Researcher: The target is TusD, a DsrE family component of the TusBCD sulfur relay complex from Succinivibrio: MKVLVIIKSPPASQVVHEIATNTIGQLCSNSDVEISGIFFTDSSVSLSSKGICQISSLCNLQENYLKISKNMSIPLFVCGRAFMEQGLAKENICDGFVLSGNMELSMLICSTDKILEF

The starting binder is a nanobody, numbered sequentially along its chain: EVQLLESGGGEVQPGGSLRLSCAASGFTVKLNIMSWYRQAPGKQREWVSHILPVGSTEYAESVKGRFTISRDNAKNTLYLQMSSLRAEDTAVYYCARRIATDDPENAVWGQGTLVTVKP

Predicted structure:
């Protein structure tokens, strides 16, 4: 079963991100489940920026998503439109995140059995 | 440290085939936008192909149908299978990790591998 995880919540929504990362961890421990990607959009996109690390707790959250991605081979996608709409330039994106357009998202959705949103 | 090492270049006759490899370290190929570029002598570097984390591929019109981009996630390696090679394919070929499909400014580049198609 392929699962797409969409993250919408602002970085400061600590409880939502704890639930999200715990849920991802539980799905990764299930051999019948493959997470096809984690897609950051809406208010969450600033988690992908280098500047988030000026705030220690948010830097720790960014590092947590990066570790999940590396350890579980799950790509981290960022909505390019939402990223730019928050006034962030492409060079502000942190290593490990990929800016994505509508075509990449459509490909993910079409190949996914279930979508989880946080 | 992020590194890309291209190999597999060489001399080939027109109509021949070569397979280029790009070994990556310091990051995971499957999780990134990976691209091939080439630069002929005296010309600007031009995009050849990319593969997205989702597996979608695209090709420059000049190589479509002759070149195939692929990756081996177990070896963390990107490939370019080139066939039906022509003299105009002579170039230094570069592997690149991209942040977005339309922004080469933030790419990480390999040092390149030379492909020569002899007339």

Modeller: All structures and binding effects discussed here are computed predictions, not experimental findings.

Researcher: What does N32→Y + T101→V do, in the binder's CDR1 and CDR3?

Modeller: Predicted binding is improved, and this mutant becomes the running best. N32 only grazes target V98, whereas Y32 lies against target G96 and hydrogen bonds to its backbone and to target D95. Binder position 101 stays at the fringe of target E104. The tyrosine's reach and hydroxyl offer a plausible explanation, but neither replacement is tested alone.

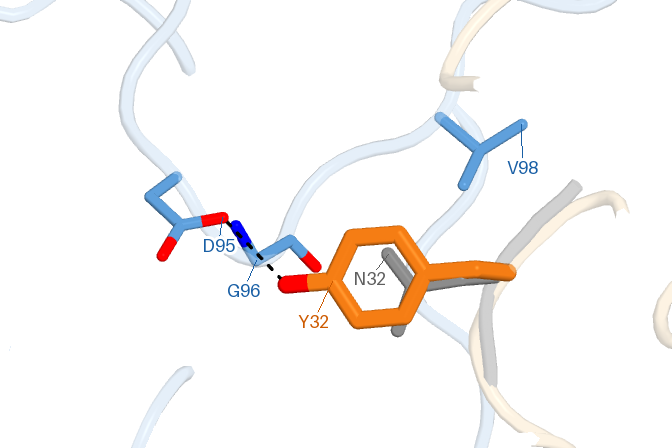
N32→Y beside target D95, G96 and V98, with the old side chain gray, the new one orange and target residues blue. In every panel, a dashed line is a polar contact in that particular model; a bond that most other predictions lack is treated as absent in the text.

Researcher: What about K30→H in CDR1?

Modeller: It is predicted to be neutral, so K30 stays. Lysine brushes target E34, S73 and P75, while histidine rests more fully against the last two, apparently to little advantage.

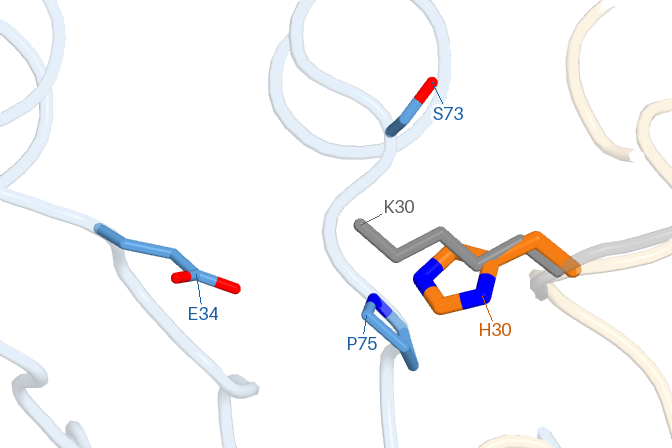
K30→H near target E34, S73 and P75.

Researcher: And V54→I + R97→Y, in CDR2 and CDR3?

Modeller: The modelled interface deteriorates sharply. In the running best, V54 sits against target F77, M107 and L108, and R97 forms a salt bridge with target D95. Tyrosine cannot supply that positive charge, but the mutant cannot be placed reliably on the target, so its contacts are unknown.

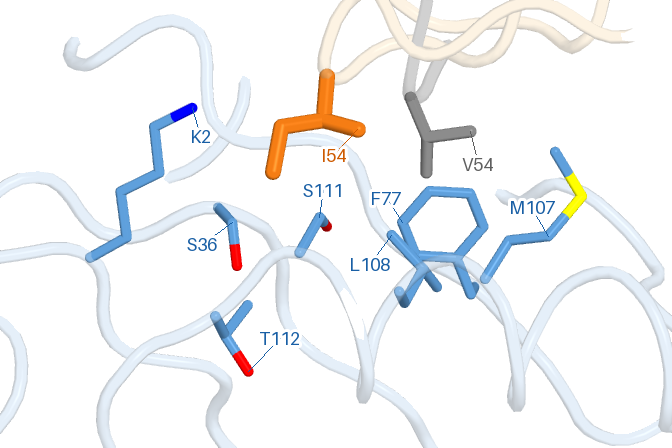
V54→I from the double mutant, with target residues including F77, M107 and L108.

Researcher: What happens with V54→I alone?

Modeller: Predicted binding is essentially unchanged, and V54 is retained. Isoleucine meets the same target F77, M107 and L108, so this hydrophobic patch seems to accept an extra carbon without rewarding it. That points to R97→Y as the likely problem in the preceding pair.

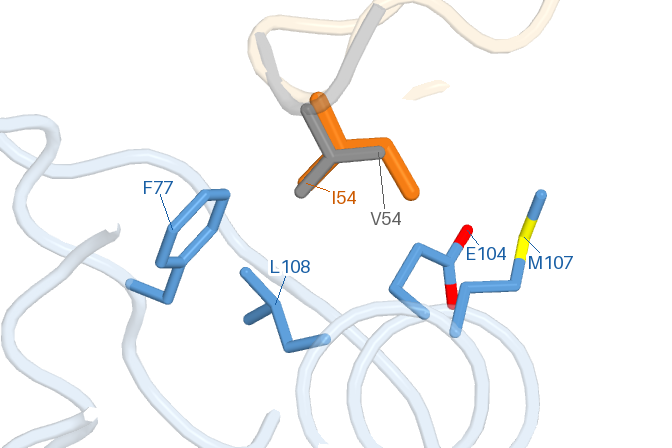
V54→I among target F77, E104, M107 and L108.

Researcher: How does I99→G in CDR3 fare?

Modeller: It is expected to reduce affinity and is not kept. Both residues make a backbone-to-backbone hydrogen bond with target L99, but glycine loses isoleucine's contact with target I93. Removing the whole side chain may also leave the loop more flexible, making that backbone pairing costlier to hold.

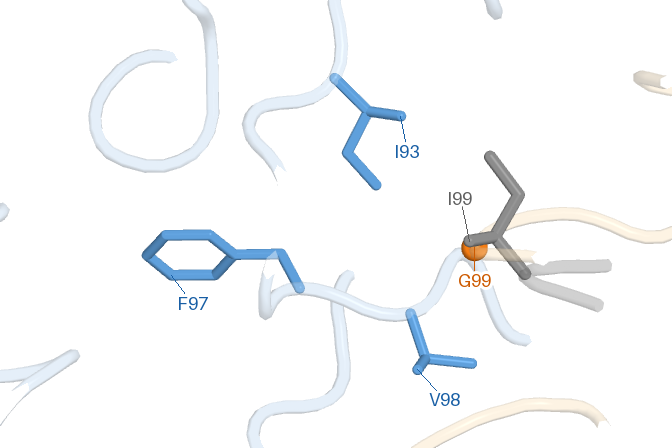
I99→G near target I93, F97 and V98.

Researcher: And I99→V at the same position?

Modeller: The modelled interface improves, making this the running best. Valine keeps the backbone bond to target L99 and also loses the target I93 contact, so that loss alone hardly explains the glycine result. A compact, beta-branched side chain may hold the backbone in a suitable shape, though the contacts do not show why valine beats isoleucine.

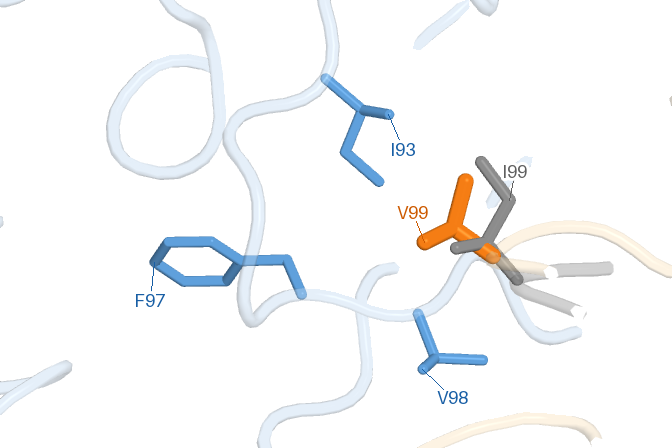
I99→V near target I93, F97 and V98.

Researcher: What comes of D102→F + D103→F, further along CDR3?

Modeller: Predicted binding is greatly reduced, and the pair is dropped. In the running best, D102 forms a salt bridge with target K90, and D103 lies against the same lysine. The mutant has no dependable bound structure. Exchanging both acids for nonpolar rings plausibly removes the loop's attraction to that positive charge.

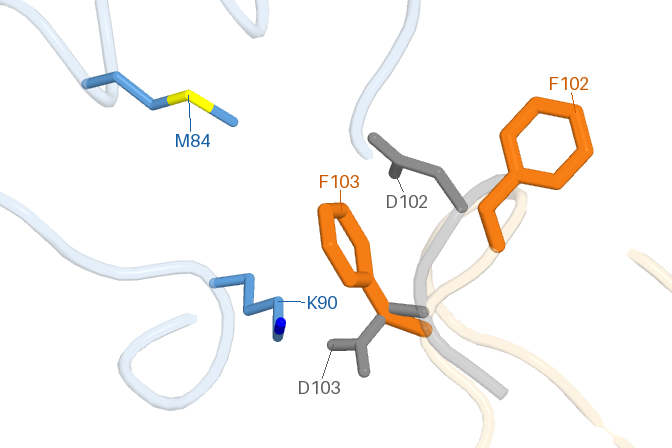
D102→F + D103→F with target M84 and K90.

Researcher: Back in CDR2, what does V54→N do?

Modeller: It is predicted to be strongly deleterious, so valine stays. Of valine's target partners, F77, M107 and L108, asparagine keeps only L108. Since isoleucine is tolerated, the likely issue is polarity: an amide gives up water here for a patch with few hydrogen-bonding partners.

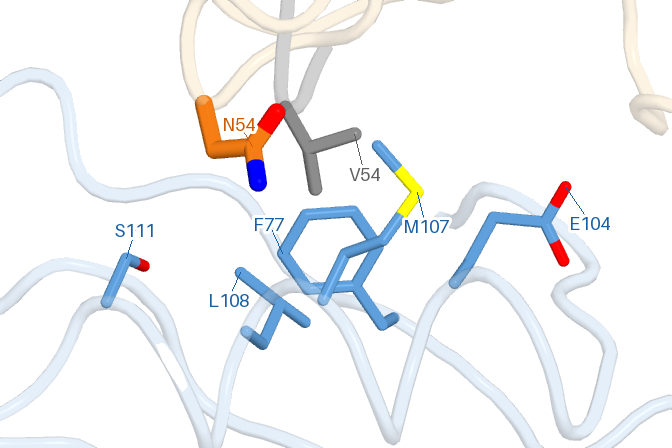
V54→N among target F77, E104, M107, L108 and S111.

Researcher: How about A100→G + N106→H in CDR3?

Modeller: The modelled interface deteriorates markedly, and neither is kept. Glycine retains little of alanine's contact with target L99, while histidine presses against target K90 and E91, which asparagine only skims. Binder V99 gains packing with target L99, and the salt bridge to target K90 passes from binder D102 to D103. Binder P53 and V54 lose target V98 and M107, respectively. The binder may be settling differently, but the cause cannot be assigned to either replacement.

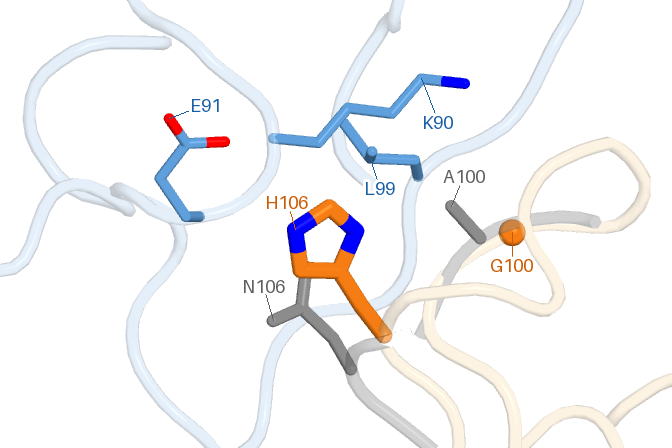
A100→G + N106→H with target K90, E91 and L99.

Researcher: What is the effect of R97→H in CDR3?

Modeller: Predicted binding is greatly reduced, so R97 remains. Arginine pairs with target D95, whereas the histidine mutant yields no trustworthy binding arrangement. Histidine is shorter and mostly uncharged at neutral pH. Together with the earlier tyrosine mutant, this suggests that the position needs a long, positive side chain.

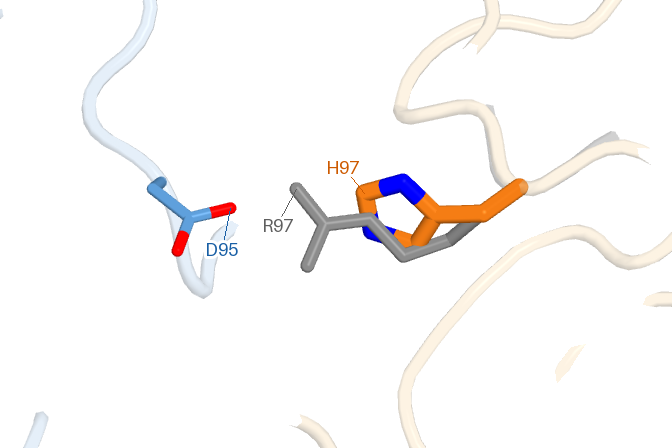
R97→H beside target D95.

Researcher: And V99→Y + D102→Y in that loop?

Modeller: This pair is expected to reduce affinity substantially and is set aside. Y99 keeps the backbone bond to target L99, adds contacts with target I93 and D95, and hydrogen bonds to the latter. Y102, however, trades the salt bridge with target K90 for a glancing contact, and binder P53 loses target V98. The lost charge or the added bulk could outweigh the new contacts.

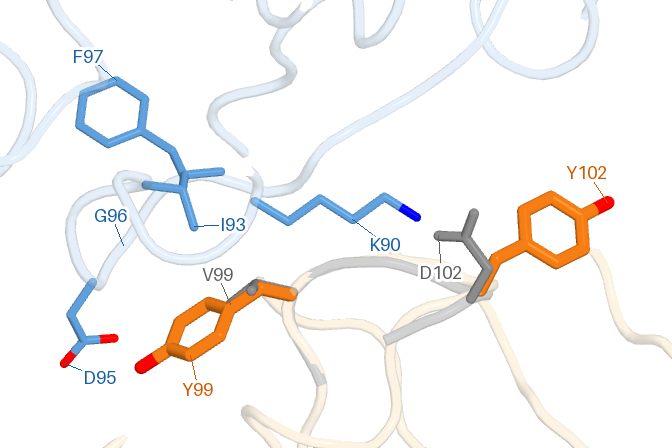
V99→Y + D102→Y with target K90, I93, D95, G96 and F97.

Researcher: What does I33→V do in CDR1?

Modeller: It is predicted to be deleterious, and I33 stays. Isoleucine rests against target V98, which valine scarcely reaches. The extra carbon seems necessary to close this hydrophobic contact, although the same shortening is favored at binder position 99.

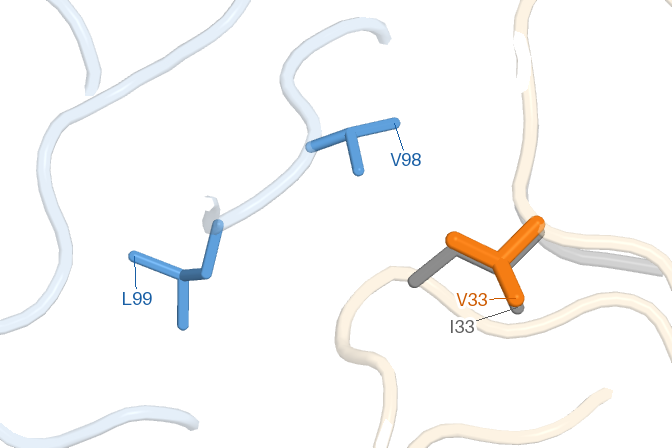
I33→V near target V98 and L99.

Researcher: What about A100→N in CDR3?

Modeller: Predicted binding is about the same, so alanine is kept. Alanine sits against target L99, while asparagine only brushes it and target K90. Binder V101 gains a backbone hydrogen bond with target L99 and contact with target S100, while binder P53 loses target V98. Binder D103 switches from packing against target K90 to taking over D102's salt bridge. These gains and losses may cancel.

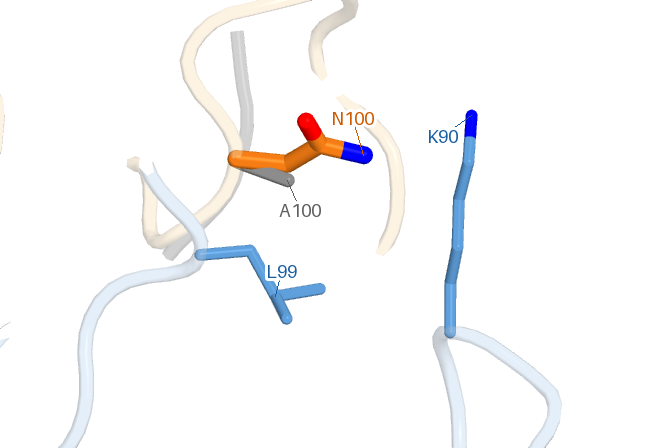
A100→N near target K90 and L99.

Researcher: How does D103→Y in CDR3 fare?

Modeller: It is expected to enhance affinity and joins the running best. Aspartate contacts only target K90, whereas tyrosine lies against both K90 and E91. Binder V54 also gains contact with target E104. The ring probably covers the aliphatic parts of the two helical residues while binder D102 still supplies the salt bridge.

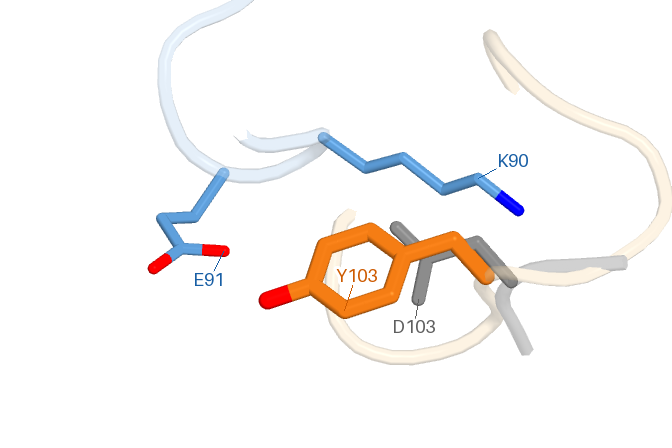
D103→Y beside target K90 and E91.

Researcher: What follows from Y32→V + D102→A, in CDR1 and CDR3?

Modeller: The modelled interface deteriorates severely, and the running best stands. No reliable complex emerges. Valine lacks the hydroxyl and reach of Y32, which hydrogen bonds to target D95 and G96, and alanine cannot replace D102's salt bridge with target K90. Either loss, or both, could be responsible.

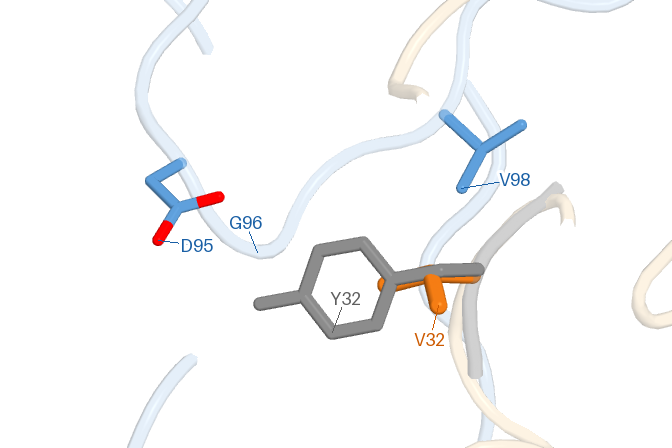
Y32→V from the double mutant, near target D95, G96 and V98.

Researcher: And V99→K + D102→I, both in CDR3?

Modeller: They are predicted to be strongly deleterious and are discarded. The running best has V99's backbone bond to target L99 and D102's salt bridge to target K90, but the mutant's placement is too uncertain to describe. Adding a positive charge while removing a negative one may make the loop a poor match for that target lysine.

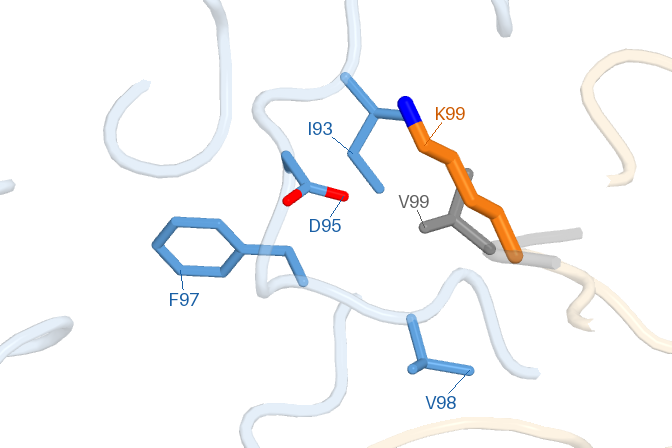
V99→K from the double mutant, near target I93, D95, F97 and V98.

Researcher: What does K30→A + Y32→I do in CDR1?

Modeller: Predicted binding is greatly reduced, so neither carries forward. K30 rests against target S73 in the running best, while alanine finds no lasting partner. I32 contacts target V98 but lacks tyrosine's hydrogen bonds to target D95 and G96. Binder V99 gains target I93, and binder P53 loses target V98. The missing hydrogen bonds are a plausible cause, though K30→A may contribute.

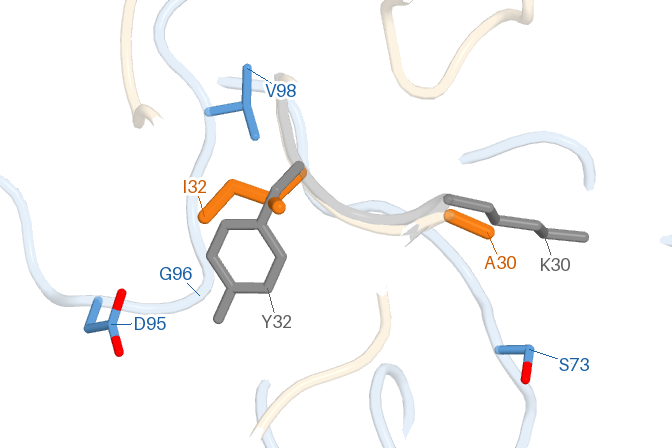
K30→A + Y32→I with target S73, D95, G96 and V98.

Researcher: How about D102→W + N106→D in CDR3?

Modeller: This mutant is expected to reduce affinity sharply and is not adopted. Tryptophan lies against target G80, L99 and S100 instead of forming a salt bridge with target K90. N106 skims target K90, E91 and I93, and D106 skims only K90. The new acid apparently does not stand in for the old one, though the two effects are not separated.

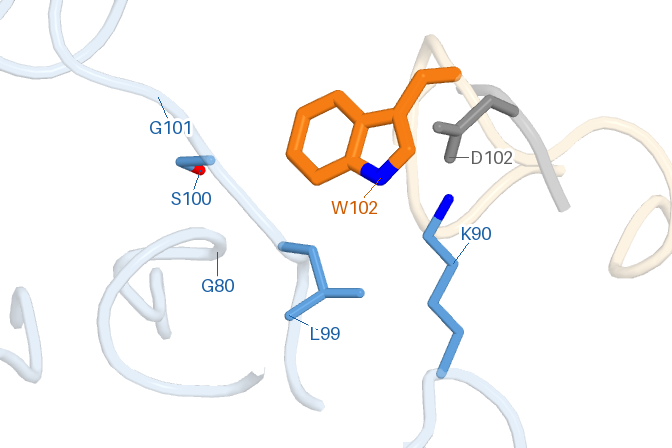
D102→W from the double mutant, near target G80, K90, L99, S100 and G101.

Researcher: Which design is best overall?

Modeller: The one carrying N32→Y + I99→V + T101→V + D103→Y. Its predicted binding is greatly improved over the start, and its interface is modelled with confidence.

Its sequence is: EVQLLESGGGEVQPGGSLRLSCAASGFTVKLYIMSWYRQAPGKQREWVSHILPVGSTEYAESVKGRFTISRDNAKNTLYLQMSSLRAEDTAVYYCARRVAVDYPENAVWGQGTLVTVKP

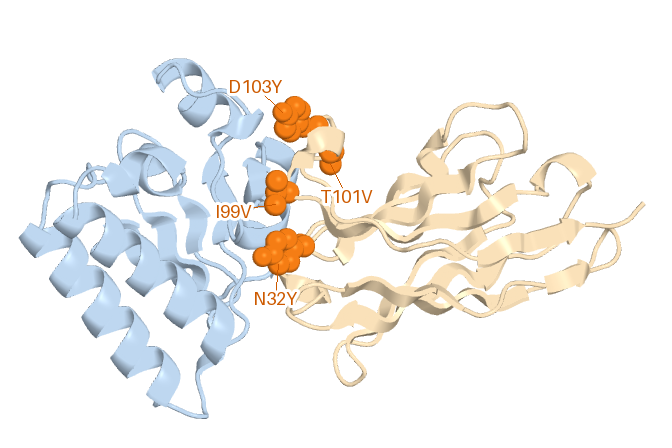
The final complex, with the target pale blue, the binder pale orange and side chains that differ from the start as orange spheres.

Researcher: What does this target want from a binder?

Modeller: The predictions favor polar partners for the target's D95 and G96 loop: a long, positive R97 for the salt bridge and Y32 for hydrogen bonds. They favor aliphatic side chains on its hydrophobic surfaces, with I33 reaching target V98 and valine or isoleucine at binder position 54 covering target F77, M107 and L108. Binder L31, L52, P53 and S56 add packing, but their alternatives are untested.

In CDR3, the predictions prefer a compact valine at position 99, its backbone paired with target L99, and tyrosine at 103 against target K90 and E91. They also appear to favor an acid paired with that lysine. Every mutant replacing binder D102 fares far worse, though each also carries another replacement.

On the binder, they argue against a polar amide at 54, glycine at 99, shortening I33 or giving up R97's charge, and, less directly, against aliphatic replacements for Y32. Added contacts alone do not guarantee better predicted binding, particularly when a salt bridge or hydrogen bonds are lost in exchange.